Designing a minibinder against the J domain of Arabidopsis dnaJ 20

The target is the J domain of chloroplastic chaperone protein dnaJ 20 from Arabidopsis thaliana.

Target sequence: SFYDLLGVTESVTLPEIKQAYKQLARKYHPDVSPPDRVEEYTDRFIRVQEAYETLSDPRRRVLYDRDL

Starting minibinder sequence: QPYRFAFGALFWLLDKFDGFEAVRKLDKIFILTLKIRKKASKEELEKLKKKQDEIVEKNKNDPEKAYEELKKLYEEFLAQ

Co-folded model of the target and the binder:
Amino acid sequence: SFYDLLGVTESVTLPEIKQAYKQLARKYHPDVSPPDRVEEYTDRFIRVQEAYETLSDPRRRVLYDRDL
Amino acid sequence: QPYRFAFGALFWLLDKFDGFEAVRKLDKIFILTLKIRKKASKEELEKLKKKQDEIVEKNKNDPEKAYEELKKLYEEFLAQ
């Protein structure tokens, strides 16, 4: 799930989502990735970006949670 | 190691914007910088990083303008 991708629970708050995103960016952003893992980490961070975008919008989050 | 091109700008923008508008801006910047990384040489990335840092410093009290100038910088590079 998007919650699993961010390493948070389904009760997470918006500030906590932003904090989780920042922590994941420090590890998986292509600029900070190990050279031999840049493709793998970039793919993961693209999914993290999608999770952040969806869960940070209250309307998109409600729709996402309904389909879980 | 790949040059740290866009990471600092991402975090600076994260600190300056909140809410859904922040997420949209960050998504746009991230996508543009991904395309640049696939295309640009190391030398081109170094030049872009220098211009990026100048934009952020020049506009540190006007993050909306900084965002627009960063977006323009990246779009102009990709249009070449």
């Amino acid at each position: 799930s998007f919650y699993d991708l961010l390493g948070v629970t389904e009760s997470v708050t918006l500030p906590e989502i932003k904090q989780a995103y920042k922590q994941l960016a420090r590890k998986y952003h292509p600029d900070v990735s190990p050279p031999d893992r840049v493709e793998e980490y970039t793919d993961r961070f693209i999914r993290v970006q999608e999770a952040y975008e969806t869960l940070s919008d209250p309307r998109r989050r409600v729709l996402y949670d309904r389909d879980l | 190691q790949p040059y740290r091109f866009a990471f600092g700008a991402l975090f600076w923008l994260l600190d300056k914007f909140d809410g859904f508008e922040a997420v949209r801006k960050l998504d746009k910047i991230f996508i543009l910088t991904l395309k640049i990384r696939k295309k640009a040489s190391k030398e081109e990335l170094e030049k872009l990083k220098k211009k990026q840092d100048e934009i952020v410093e020049k506009n540190k009290n006007d993050p909306e303008k900084a965002y627009e100038e960063l977006k323009k910088l990246y779009e102009e590079f990709l249009a070449q």

All structures and binding effects here are model predictions, so experiments could show something different.

1. The first variant makes two changes in binder helix 2, F20Y and D27L, and ranks lower than the starting sequence. Originally, F20 rests against target D57, while D27 sits near the like charge of target E53. The variant cannot be placed reliably on the target, so its contacts are unknown. Removing a charge repulsion would normally help, but the effects of the leucine and the tyrosine cannot be separated here. The starting sequence remains the working design.

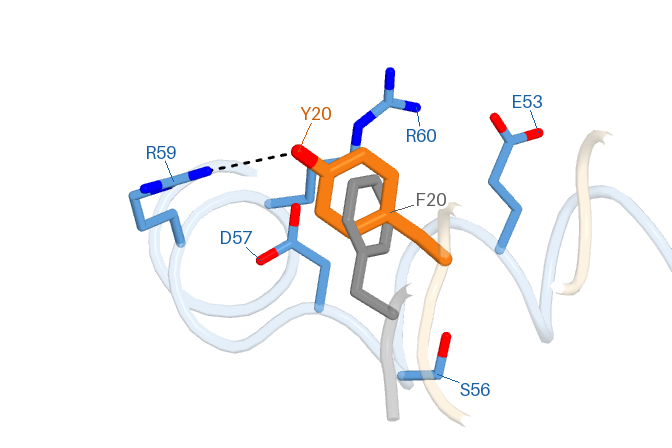
F20Y near target E53, S56, D57, R59 and R60, with the old side chain in gray, the new one in orange and the target residues in blue. The close-ups each come from a single predicted structure, whose polar contacts are dashed; only those that persist from model to model count as bonds in the text.

2. With R37M, farther along helix 2, computed binding goes down sharply. The arginine lies against target P30, hydrogen bonds to its backbone and forms a salt bridge with target D31. Methionine is also long and flexible, but has no charge or side-chain hydrogen bond donor. That probably explains the loss, although there is no dependable model of the new complex. R37 stays.

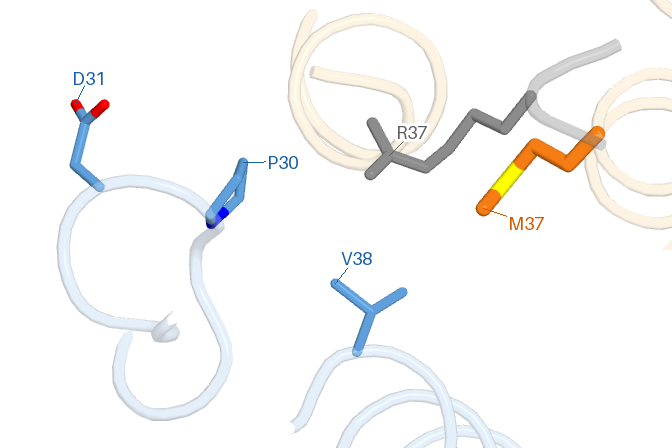
R37M with target P30, D31 and V38.

3. R37H, at the same position, underperforms the working design in silico, though by less than methionine does. The binding geometry is again uncertain. Histidine can donate a hydrogen bond, but it is shorter than arginine and mostly uncharged at neutral pH. This suggests that the target's P30–D31 loop favors both reach and positive charge, and the arginine is retained.

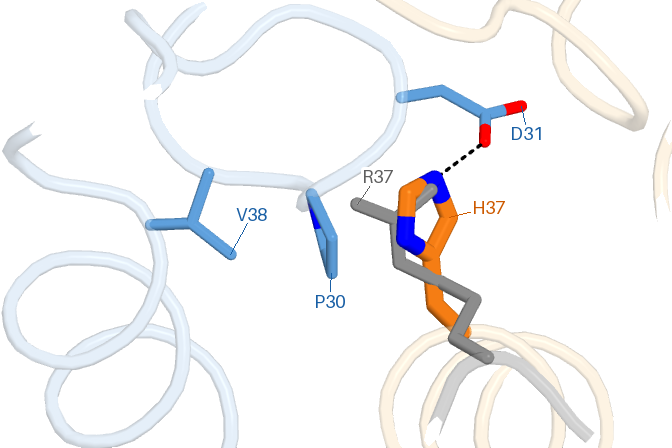
R37H with target P30, D31 and V38.

4. Combining R4V in the binder's N-terminal loop with L10I in helix 1 reduces predicted binding. R4 leans on target V32, and L10 only grazes target Y21, A25 and H29. Both replacements branch at the beta carbon, which restricts the backbone, and valine also gives up arginine's length. Either could matter, but the variant's placement is too uncertain to tell. Neither is kept.

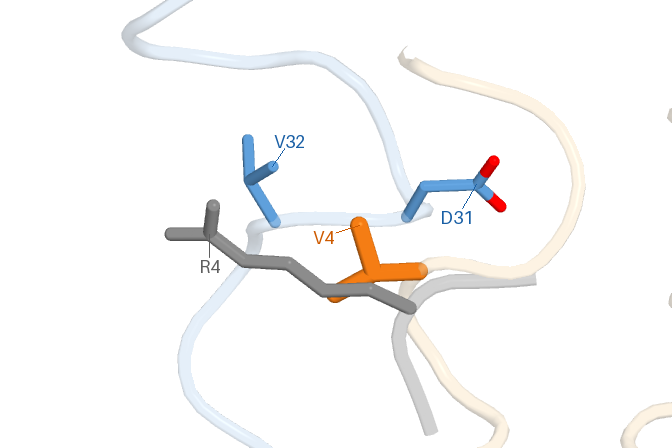
R4V beside target D31 and V32.

5. D27R in helix 2 improves predicted binding. Where aspartate puts a negative charge next to target E53, arginine lies against that glutamate and forms a salt bridge with it. Turning repulsion into attraction is the likely benefit, and it evidently outweighs a lost contact between binder F30 and target Q49. Like charges facing each other are worth checking in any interface. D27R joins the working design.

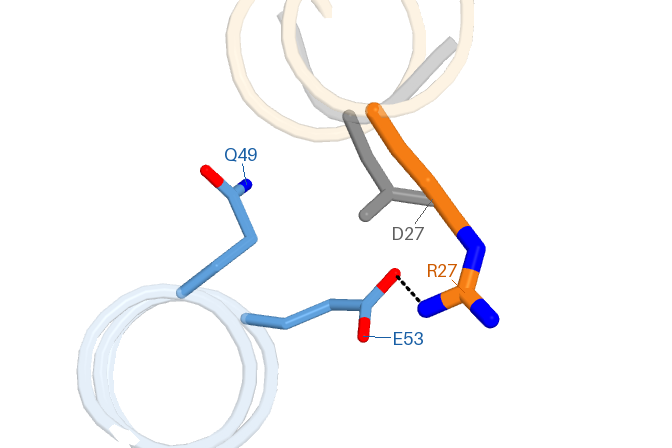
D27R with target Q49 and E53.

6. L26W and R27V, neighbors in helix 2, together rank far lower. L26 just brushes target Q49 and Y52, while R27 pairs with target E53. No trustworthy complex emerges for the variant. Valine cannot keep the salt bridge, and tryptophan may need more room than position 26 offers, so either change or both could be responsible. The working design keeps L26 and R27.

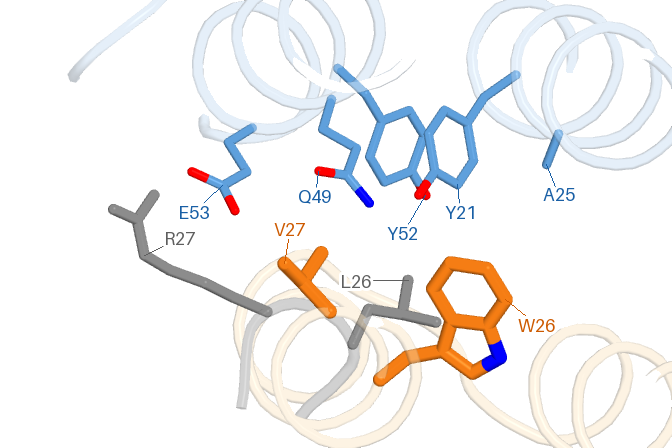
R27V and L26W among target Y21, A25, Q49, Y52 and E53.

7. L14F in helix 1 is expected to hurt binding badly. The leucine nestles among target K18, Y21, K22 and Y52, and its backbone hydrogen bonds to that same K18. Phenylalanine is also hydrophobic, but its larger, rigid ring may not fit a site that leucine already fills. With no reliable structure for the variant, crowding remains an inference. L14 stays.

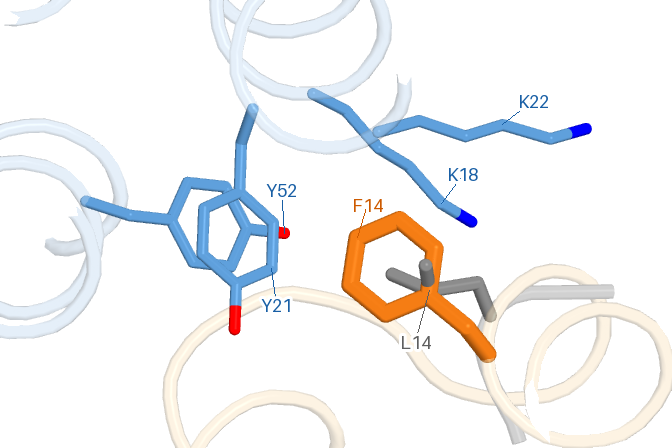
L14F among target K18, Y21, K22 and Y52.

8. Pairing F30N with R37M in helix 2 makes computed binding go down. F30 covers a patch formed by target H29, P30, F45 and I46. Of these, asparagine keeps only F45, while adding hydrogen bonds to target Y21 and Q49. M37 touches target P30 and D31 without arginine's hydrogen bond or salt bridge. Elsewhere, binder L34 gains contact with target P30, and binder L14 loses target Y52.

The new hydrogen bonds apparently do not repay the losses. Since R37M hurts on its own in variant 2, on a different background, this result does not show that F30N itself is harmful. Both changes are dropped.

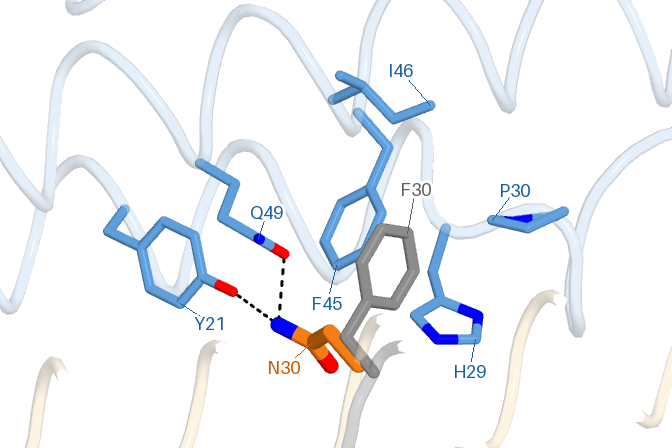
F30N with target Y21, H29, P30, F45, I46 and Q49.

9. The variant with F11L in helix 1 and F20P in helix 2 outperforms the working design in silico. F11 lies across target K22, A25 and R26, whereas leucine only skims the lysine and arginine. P20 meets target D57, as F20 does. These contacts do not explain the gain. Proline often suits the beginning of a helix and might steady this one, but neither change is tested alone. Both are carried forward.

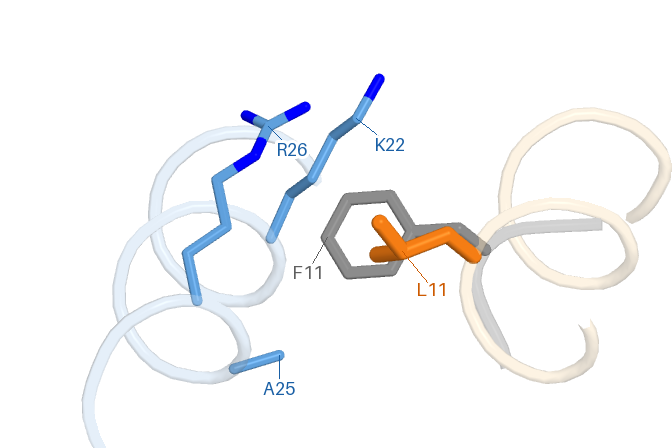
F11L beside target K22, A25 and R26.

10. D15W in helix 1 greatly reduces predicted binding. The aspartate forms a salt bridge with target K22, and with tryptophan in its place the binder has no well-defined position on the target. Losing the charge pair, adding a bulky ring or both could account for this. D15 is retained.

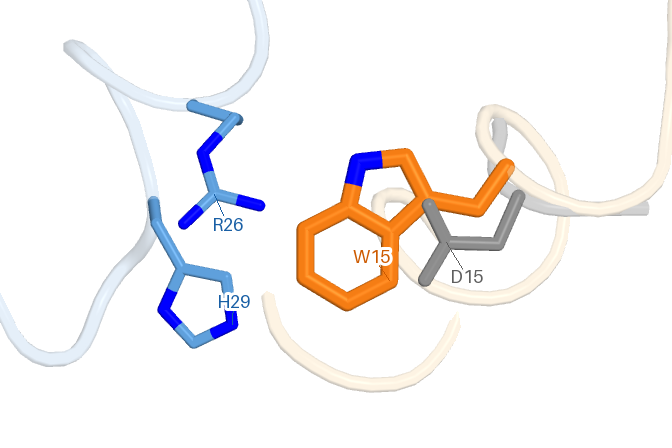
D15W with target R26 and H29, the old binder laid onto the new pose.

11. Q1N, at the binder's N-terminus, leaves predicted binding essentially unchanged. Neither amide side chain holds a consistent contact with the target in this comparison, so shortening it by a methylene plausibly matters little. The working design keeps Q1.

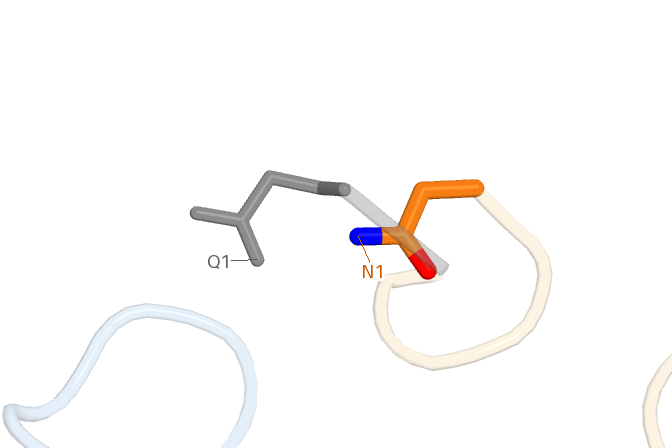
Q1N with the old binder laid onto the new pose and no target residue close enough to draw.

12. D18S, in the loop between binder helices 1 and 2, ranks about the same. Aspartate forms a salt bridge with target K18, while serine has no persistent target contact. That bridge seems to contribute little overall, as can happen when water solvates the separated charges about as well as they stabilize each other. With no gain from the change, D18 stays.

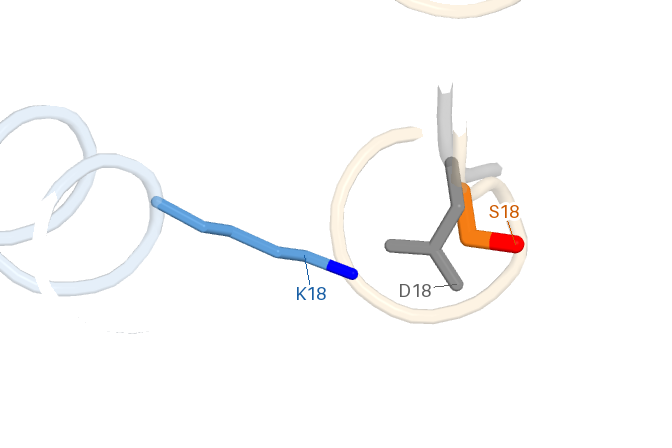
D18S beside target K18.

13. With F17Q in the same loop, computed binding goes up by a large margin. Both residues hydrogen bond to target K18 through their backbone, so the direct contact does not explain the difference. New contacts appear in helix 2, where binder L26 reaches target Y21 and binder R27 reaches target E50. One possibility is that a flexible polar side chain in place of the ring lets the loop and helices settle more favorably. F17Q enters the working design.

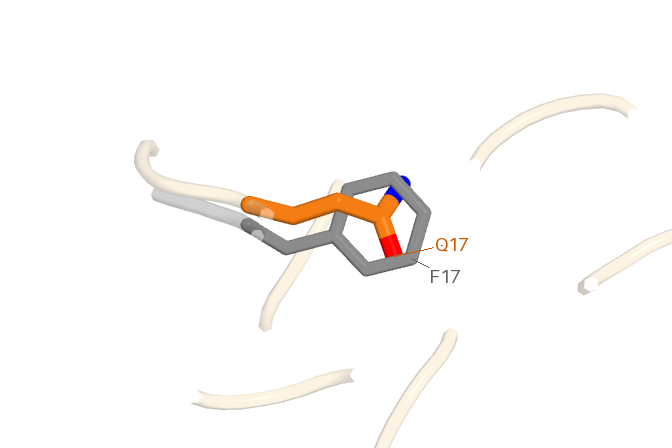
F17Q, with no target residue close enough to draw.

14. R27S plus F30E in helix 2 underperforms heavily in silico. R27 contacts target Q49 and E50 and pairs with target E53. Serine hydrogen bonds to that Q49 and still touches E53, but the salt bridge is gone. F30 spans target H29, P30, F45, I46 and Q49, whereas glutamate offers only a hydrogen bond to the histidine. Binder L10 also loses target F45, and binder L34 trades target T42 for P30.

Putting a charge on a largely nonpolar patch and removing a salt bridge could both be costly, though their shares are unknown. Neither change is kept.

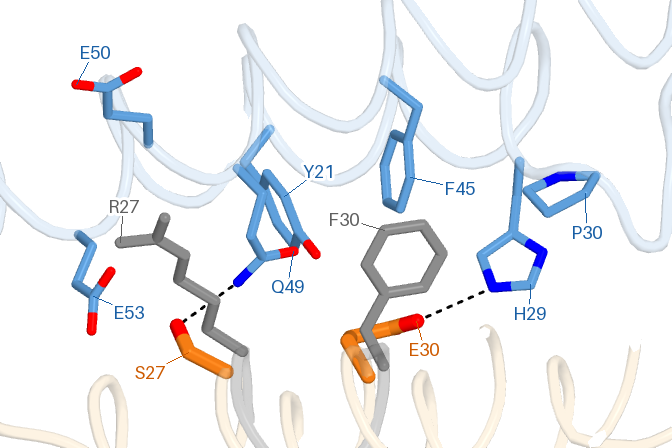
F30E and R27S with target Y21, H29, P30, F45, Q49, E50 and E53.

15. L26Y in helix 2 ranks far below the working design. Tyrosine touches target Y21 just as leucine does, but other contacts shift. Binder L10 loses target F45 and binder F30 loses target I46, while binder R37 gains packing against target D31. The larger ring may nudge the binder off its hydrophobic contacts, which would also fit the result with tryptophan in variant 6. L26 stays.

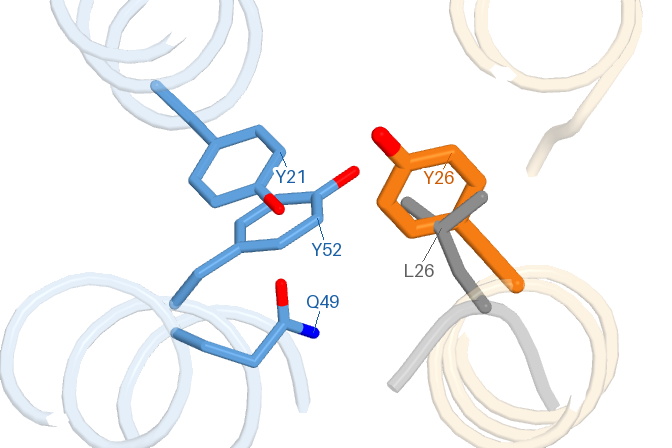
L26Y with target Y21, Q49 and Y52.

16. Predicted binding is strongly reduced by L10P in helix 1. Leucine sits against target F45 in the working design, and the proline variant gives no credible bound arrangement. Proline within a helix removes a backbone hydrogen bond donor and tends to cause a kink, so the damage may extend beyond the lost side chain. Binder position 20, at the start of its helix, would largely escape that cost. L10 is retained.

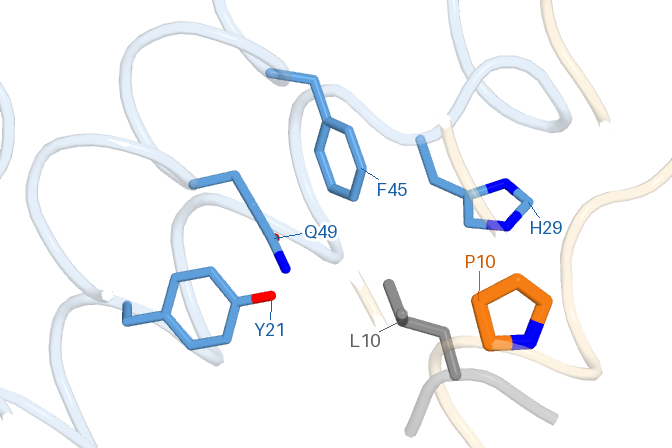
L10P with target Y21, H29, F45 and Q49.

17. D18W in the connecting loop and V23F in helix 2 are together expected to hurt binding severely. D18 pairs with target K18, and V23 tucks against target Y52, E53 and S56. The new contacts cannot be assigned with confidence. Because D18S gives up the same salt bridge without a clear penalty in variant 12, added bulk at one or both positions is the likelier cause. Neither change is adopted.

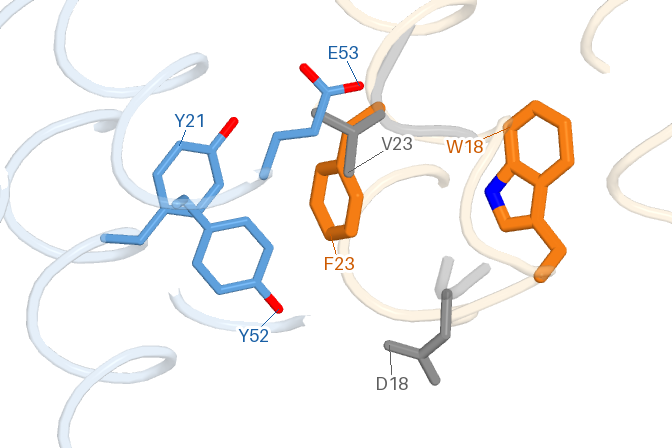
V23F and D18W with target Y21, Y52 and E53, the old binder laid onto the new pose.

The best design overall carries F11L, F17Q, F20P and D27R. It ranks far higher than the starting sequence, and its interface is predicted with confidence.

Final sequence: QPYRFAFGALLWLLDKQDGPEAVRKLRKIFILTLKIRKKASKEELEKLKKKQDEIVEKNKNDPEKAYEELKKLYEEFLAQ

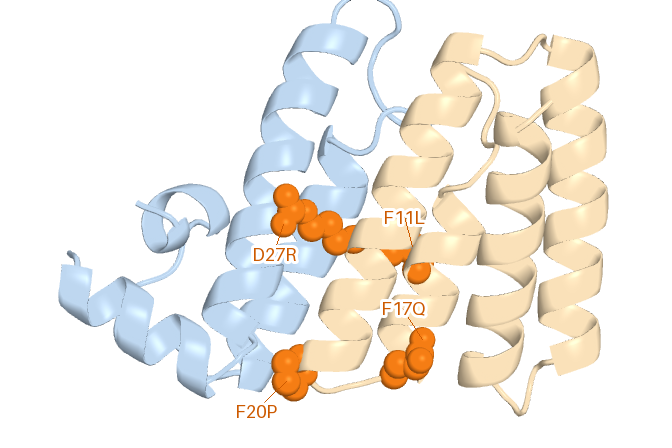
The whole final complex, with the target in pale blue, the binder in pale orange and the side chains that differ from the start as orange spheres.

For this target, the predictions favor hydrophobic contacts of matching size, supported by complementary charges. The binder's leucines at 10, 14 and 26 suit the surface around target Y21, F45 and Y52. Binder F30 covers the patch around target P30, F45 and I46, with binder L34 alongside and the small V23 next to target Y52. Binder F5, A6 and F7 hydrogen bond to target D31 through their backbones, though neither they nor L34 are varied.

The favored binder charges are arginine at 27 for target E53, arginine at 37 for target D31 and probably aspartate at 15 for target K22. The charge at binder position 18 appears dispensable. Glutamine is strongly preferred to phenylalanine at binder position 17, and binder L11 and P20 are favored as a pair.

The predictions argue against an acid facing target E53, the loss of either interface arginine at 27 or 37, and proline inside binder helix 1. They also disfavor large aromatic side chains at binder positions 14, 15 and 26, and possibly at 18 or 23.